A nanobody against YpeB from Escherichia coli O157:H7

A helical leucine of the target, the uncharacterized protein YpeB from Escherichia coli O157:H7, marked the spot where CDR1, CDR3 and the framework of the starting nanobody converged. Every structure and binding outcome described here came from prediction, and none was measured.

Target sequence: MEKEQLIEIANTIMPFGKYKGRRLIDLPEEYLLWFARKDEFPAGKLGELMQITLLIKTEGLTQLVQPLKRPL

Starting nanobody: EVQLVESGGGLVQPGGSLTLSCAASGSFSDSLVDAWYRQAPGKKRELVAGIDQNGGIKYMDSVKGRFTISRDNAKNSVYLQMNSLRAEDTAVYYCAALLRPIDEGTQFYWGQGTLVTVSS

Predicted structure:
Amino acid sequence: MEKEQLIEIANTIMPFGKYKGRRLIDLPEEYLLWFARKDEFPAGKLGELMQITLLIKTEGLTQLVQPLKRPL
Amino acid sequence: EVQLVESGGGLVQPGGSLTLSCAASGSFSDSLVDAWYRQAPGKKRELVAGIDQNGGIKYMDSVKGRFTISRDNAKNSVYLQMNSLRAEDTAVYYCAALLRPIDEGTQFYWGQGTLVTVSS
Repeated sequence: MEKEQLIEIANTIMPFGKYKGRRLIDLPEEYLLWFARKDEFPAGKLGELMQITLLIKTEGLTQLVQPLKRPL
Repeated sequence: EVQLVESGGGLVQPGGSLTLSCAASGSFSDSLVDAWYRQAPGKKRELVAGIDQNGGIKYMDSVKGRFTISRDNAKNSVYLQMNSLRAEDTAVYYCAALLRPIDEGTQFYWGQGTLVTVSS
């Protein structure tokens, strides 16, 4: 059951690249689009969460995710 | 195949009420987000209301206090109660859901749209 994907997007930290250290929900949409255009999202769970993050951003739903952030 | 089926659109006088319904069918996990969007002629499609799997809700400013989004998880259905309707609420309303089909990745799904006309 994947009930926690929104919570994960709010709280998972990007582990590499230009925006290493940011929560996935805080990655720029253009950065996520770059992965999408190249079909280069990371394999596995990180890539899945990044794709969902892109969908949330392009459809204007980011405000639903912001309250799910937890202190790190 | 995941399918969203909308109902409840129509013609209503200003000040009237309508309830839009959206039923999701197919094999999928619970929706992460359910939402209603609308598009008036000559305008960009815009988010009207969204509800997430944790009960978080967002409304656009112009509909706050008049519209209520709700979800019935047992029926996989989402509703938009629209009260105090105004002429500017006239649009095609689209149901949308962010959900995961059983053997696919999480995707965004759209209904075909239902027309709401507010006119005297």

Residues were numbered sequentially along each chain, not by an antibody scheme. The leucine, target L61, lay against binder V33, L47 and F108, while binder Y37 hydrogen-bonded to the backbone of nearby target E59. Binder L32, D52, Q53, R100 and T106 reached the target's N-terminal segment. Each round made one substitution in the baseline, the best design up to that point.

In round 1, S29A in CDR1 gave a design expected to be a much weaker binder, and it was discarded. The serine had made no steady contact with the target, yet the alanine variant could not be placed with confidence. The contacts did not explain this result.

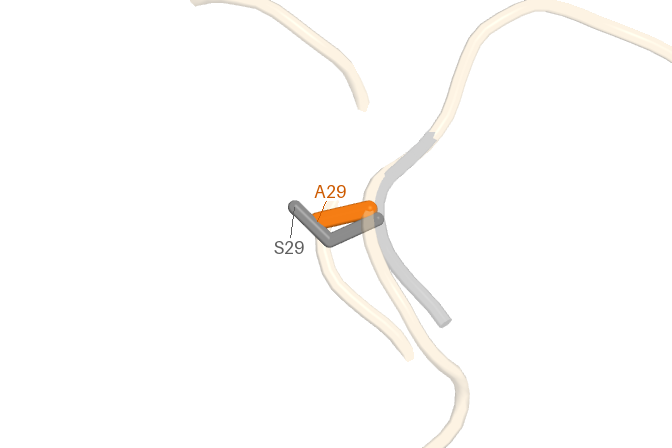
S29A, with no target residue near enough to draw; close-ups show the old side chain in gray, the new one in orange and target residues in blue. Throughout, dashed lines are the polar contacts of just the one model drawn; the discussion ignores those that don't recur across predictions.

Round 2 tested F108H in CDR3, and this variant was also expected to be a much weaker binder. The phenylalanine had rested against target E59 and L61, whereas histidine yielded no reliable pose. A smaller, more polar ring may have been a poor cover for the target leucine.

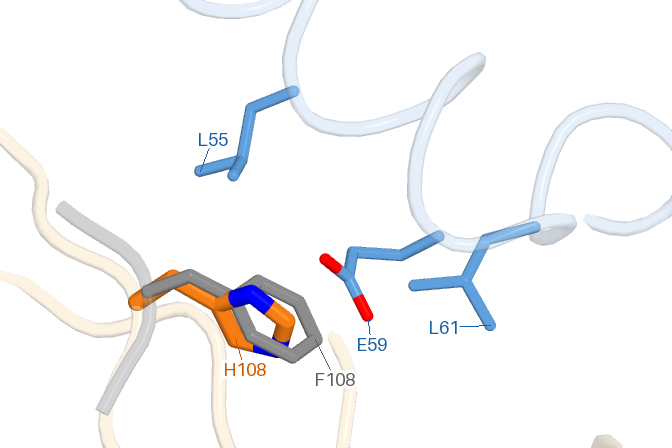
F108H with target L55, E59 and L61.

With F108M in round 3, the nanobody was expected to bind about as well as the baseline, which kept its phenylalanine. Methionine preserved the packing against target E59 and L61. Elsewhere, binder S29 met target E2 and binder K58 hydrogen-bonded to target Q63, while binder R100 lost its salt bridge to target E48. A flexible nonpolar side chain could apparently stand in for the aromatic ring.

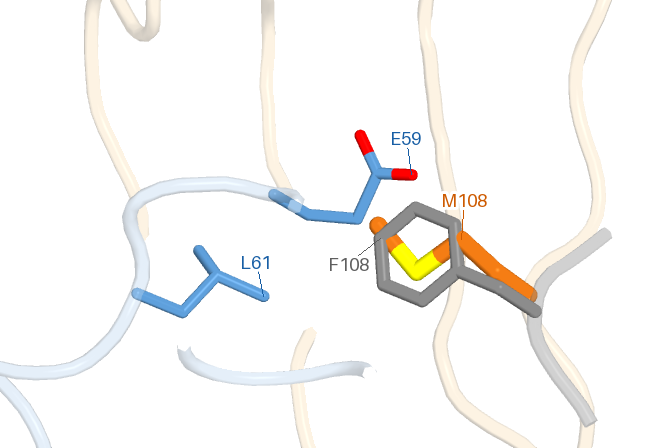
F108M with target E59 and L61.

The F108Y variant of round 4 was expected to be a much weaker binder and was dropped. Phenylalanine's contacts with target E59 and L61 gave way to an uncertain placement of the whole nanobody. Because tyrosine adds only a hydroxyl, the result suggested little tolerance for polarity or extra length at the tip of the ring.

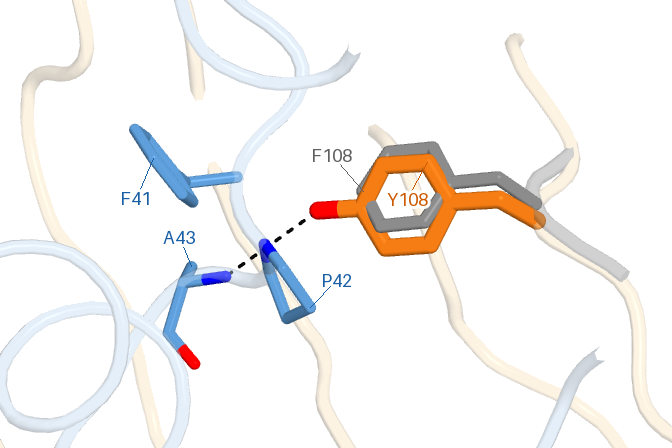
F108Y with target F41, P42 and A43.

Round 5 introduced L32Y in CDR1, producing what was expected to be a much weaker binder. The leucine had packed against target Q5 and L6, and no dependable complex emerged with tyrosine. The larger, rigid side chain may have fitted poorly against the N-terminal helix. The starting design remained the baseline.

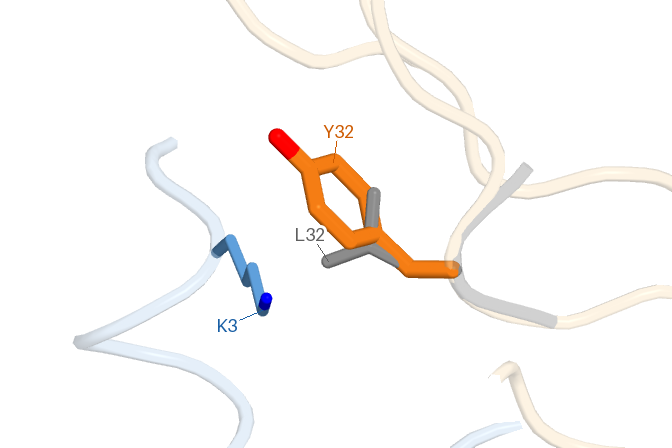
L32Y with target K3.

In round 6, the F108K design was expected to be a weaker binder and was not kept. Where phenylalanine had covered target E59 and L61, lysine gave no trustworthy pose. Although lysine can pair with glutamate, nonpolar contact at this position seemed to matter more than a complementary charge.

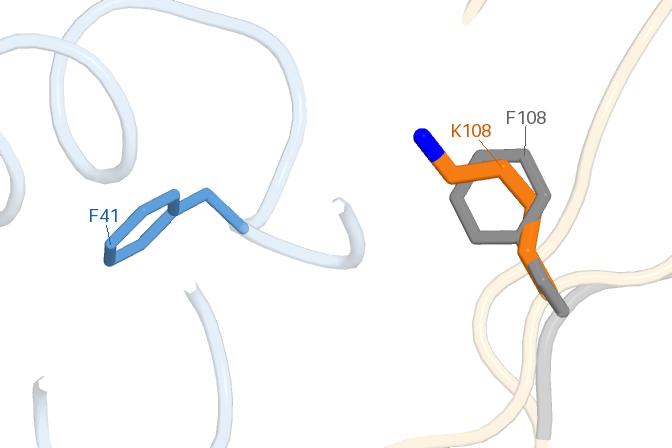
F108K with target F41.

Round 7 introduced Q53F in CDR2, and the result was expected to be a stronger binder. The glutamine had touched target K3 and hydrogen-bonded to its backbone. Phenylalanine gave up that bond, stayed against K3 and also reached target L6, I7 and L68. In CDR1, S29 gained contact with target E2, and L32 with target K3. Covering the aliphatic patch probably outweighed the lost hydrogen bond. Q53F was carried forward.

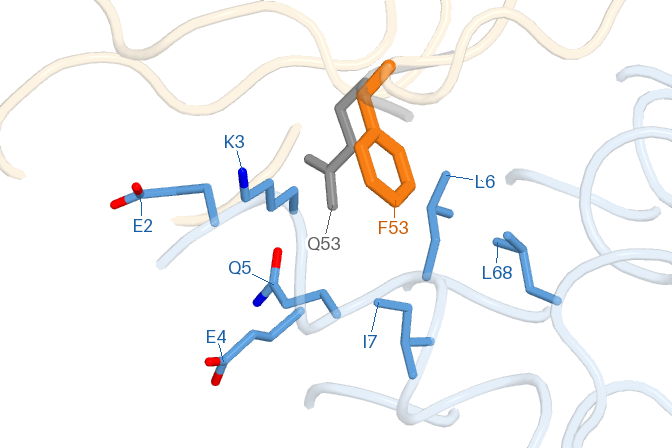
Q53F with nearby target residues, including K3, L6, I7 and L68.

Adding F108N to this baseline in round 8 gave a design expected to be a much weaker binder, which was set aside. The short amide replaced the ring that had lain on target E59 and L61, and the complex could no longer be modelled confidently. Together with the earlier substitutions here, this pointed to a need for a sizeable side chain without a strongly polar group.

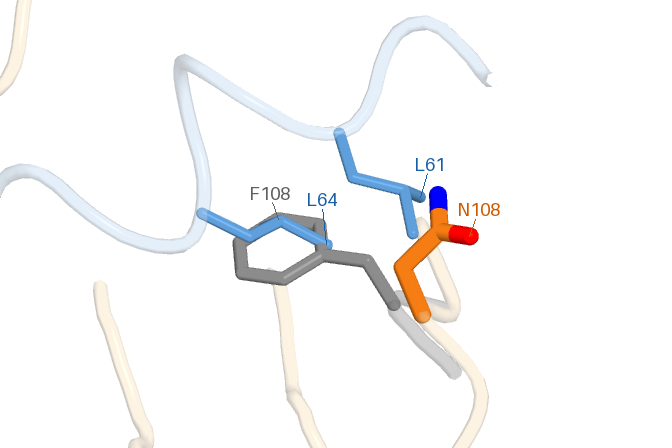
F108N with target L61 and L64.

The S31A variant of round 9 was expected to be a weaker binder, so serine stayed. Neither residue at this CDR1 position touched the target consistently. Binder R45 gained a salt bridge to target E59, and binder N54 and F108 reached target L68 and L55, respectively. Meanwhile, binder S29, L32 and Y37 lost their packing against target E2, K3 and E59, in that order. An indirect effect on the loop was possible, but these mixed shifts offered no clear cause.

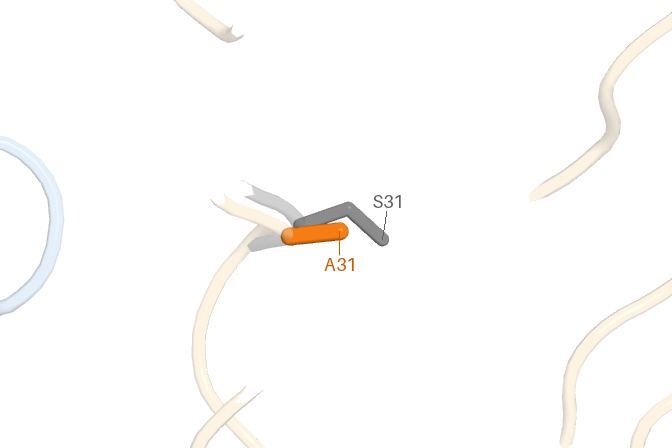
S31A, with no target residue near enough to draw.

Round 10 tested L32Q, which was expected to make a slightly weaker binder and was not adopted. In the baseline, the leucine lay against target E2, K3 and L6. Glutamine packed against target Q5 and L6 and hydrogen-bonded to Q5. Binder R45 gained a salt bridge to target E59, but binder S29, V33 and L98 lost contact with target E2, L64 and I56, respectively. The new polar interactions apparently did not quite repay the lost packing.

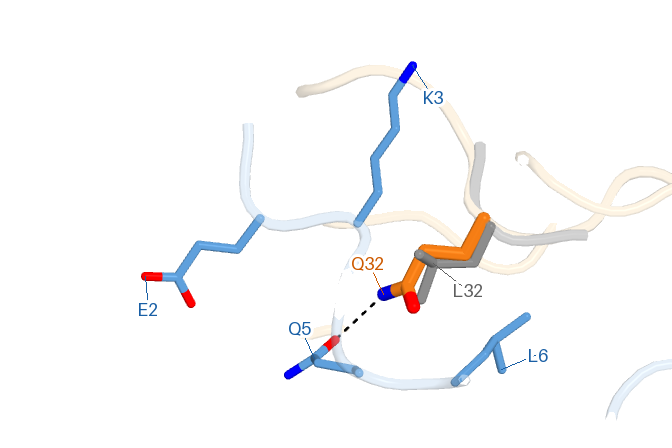
L32Q with target E2, K3, Q5 and L6.

In round 11, T106H in CDR3 yielded a design expected to be a weaker binder, leaving the baseline unchanged. Like threonine, histidine hydrogen-bonded to target Q5 and touched target I52. The differences lay elsewhere: binder L32 traded target E2 for Q5 and I52, target L6 gained binder V33 but lost F53, and binder Y37 stopped packing against target E59. The bulkier ring may have nudged the surrounding interface into a poorer fit.

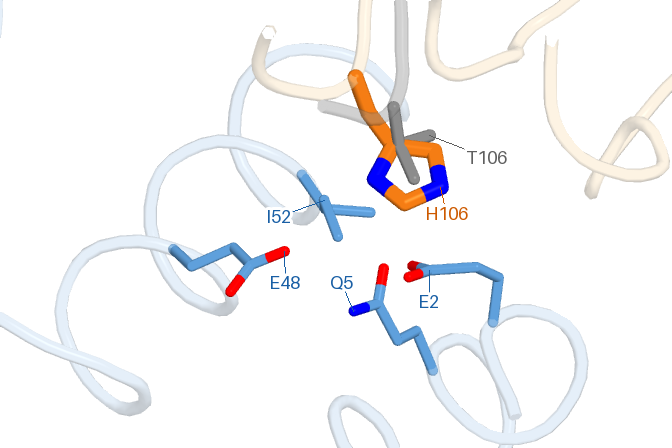
T106H with target E2, Q5, E48 and I52.

With G56I in CDR2, the round 12 design was expected to be a stronger binder. Glycine had only grazed target L64, whereas isoleucine packed against target L64, P67 and L68. Binder N54 also came into contact with L68. The branched hydrocarbon probably covered nonpolar surface left open beside the patch occupied by binder F53. G56I joined Q53F in the baseline.

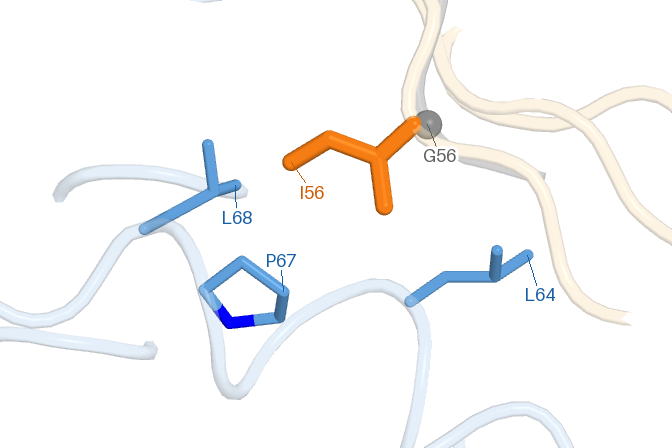
G56I with target L64, P67 and L68.

Round 13 reversed a CDR2 charge with K58D, and the variant was expected to be a stronger binder. Lysine and aspartate both lay against target Q63 and L64, and no contact changed elsewhere. The shorter side chain or its negative charge may have suited the surroundings, but the contacts did not reveal a reason. The baseline became Q53F/G56I/K58D.

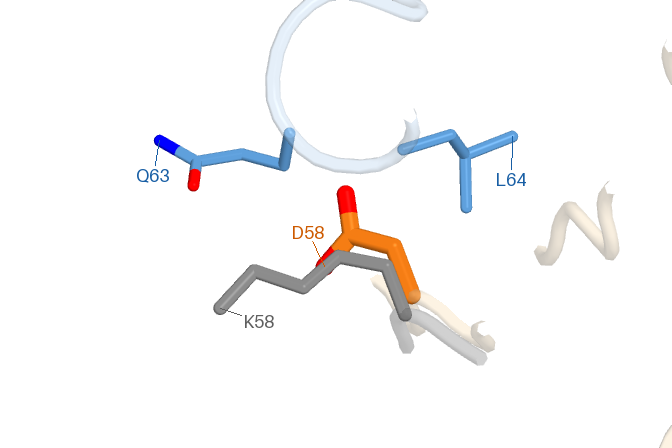
K58D with target Q63 and L64.

The L32W variant of round 14 was expected to be a much weaker binder and was discarded. Leucine had touched target K3 and L6, while tryptophan spread across target E2, Q5, L6 and I52. Binder S29 gained a hydrogen bond to target E2, but in CDR3, L98 lost target I56 and T106 lost its hydrogen bond to target Q5. As with tyrosine, a large ring seemed hard to accommodate here, possibly because it crowded the neighbouring loop.

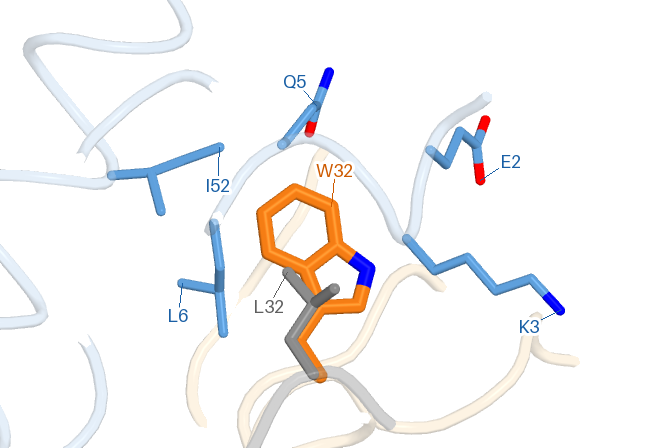
L32W with target E2, K3, Q5, L6 and I52.

In round 15, T106V left the expected binding essentially unchanged, and threonine was retained. Valine kept the contact with target I52 but had no hydroxyl to bond with target Q5. Binder D52 gained target L6 and L64, and binder L98 gained target L55, while binder L32 lost target K3 and binder F53 lost target L6 and I7. Since histidine had kept the hydrogen bond and fared worse, a compact shape appeared more important than that bond.

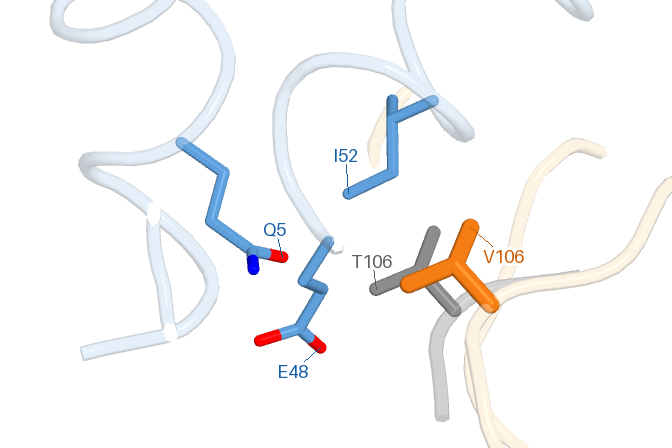
T106V with target Q5, E48 and I52.

Round 16 placed G50V in CDR2, giving a design expected to be a much weaker binder, which was not kept. Glycine had made only marginal contact with target L64, and valine packed against both target L61 and L64. However, binder V33 lost target L61, and binder I56 lost target L64 and L68. New contacts from binder S29 and L32 to target E2, and from binder D52 to target L64, did not compensate. Valine probably acted as a wedge, displacing side chains that already covered this surface.

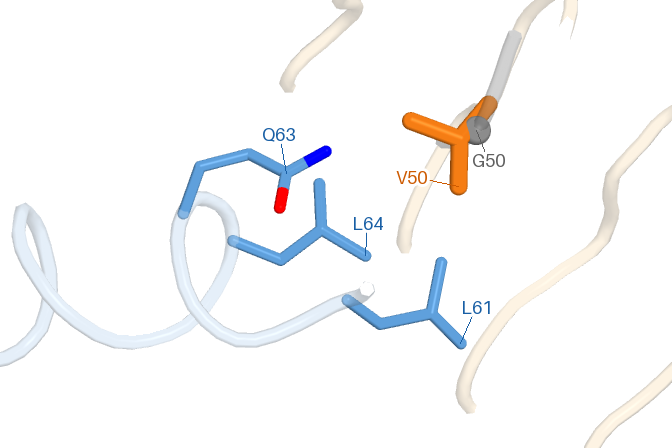
G50V with target L61, Q63 and L64.

The best design overall carried Q53F/G56I/K58D, all in CDR2. It was expected to be a much stronger binder than the starting nanobody, and its interface was predicted with moderate confidence.

Final nanobody: EVQLVESGGGLVQPGGSLTLSCAASGSFSDSLVDAWYRQAPGKKRELVAGIDFNGIIDYMDSVKGRFTISRDNAKNSVYLQMNSLRAEDTAVYYCAALLRPIDEGTQFYWGQGTLVTVSS

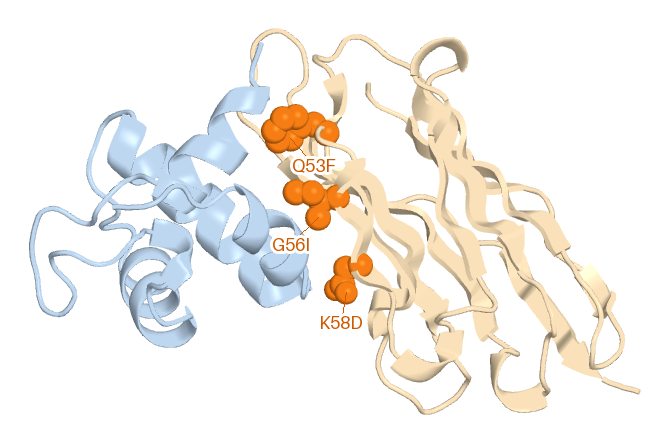
The final complex, with the target in pale blue, the binder in pale orange and the Q53F/G56I/K58D side chains as orange spheres.

Taken together, the predictions favored nonpolar cover for the target's helical surface. An aromatic ring at binder position 53 suited target L6, I7 and L68, and a branched aliphatic residue at binder position 56 suited target L64, P67 and L68. Around target L61, binder V33 and L47 were joined by position 108, where phenylalanine and methionine served about equally. Leucine was preferred at binder position 32, compact threonine or valine at 106, and aspartate over lysine at 58. The final model also held salt bridges from binder D30, R45 and R100 to target K3, E59 and E48, respectively, although no round tested those binder positions.

The predictions disfavored polar or charged groups at binder position 108, large rings at 32, histidine at 106, valine in place of G50, and alanine in place of S29 or S31. Added bulk tended to help where it reached uncovered nonpolar surface and to hurt where it disturbed neighbours already in contact with the target.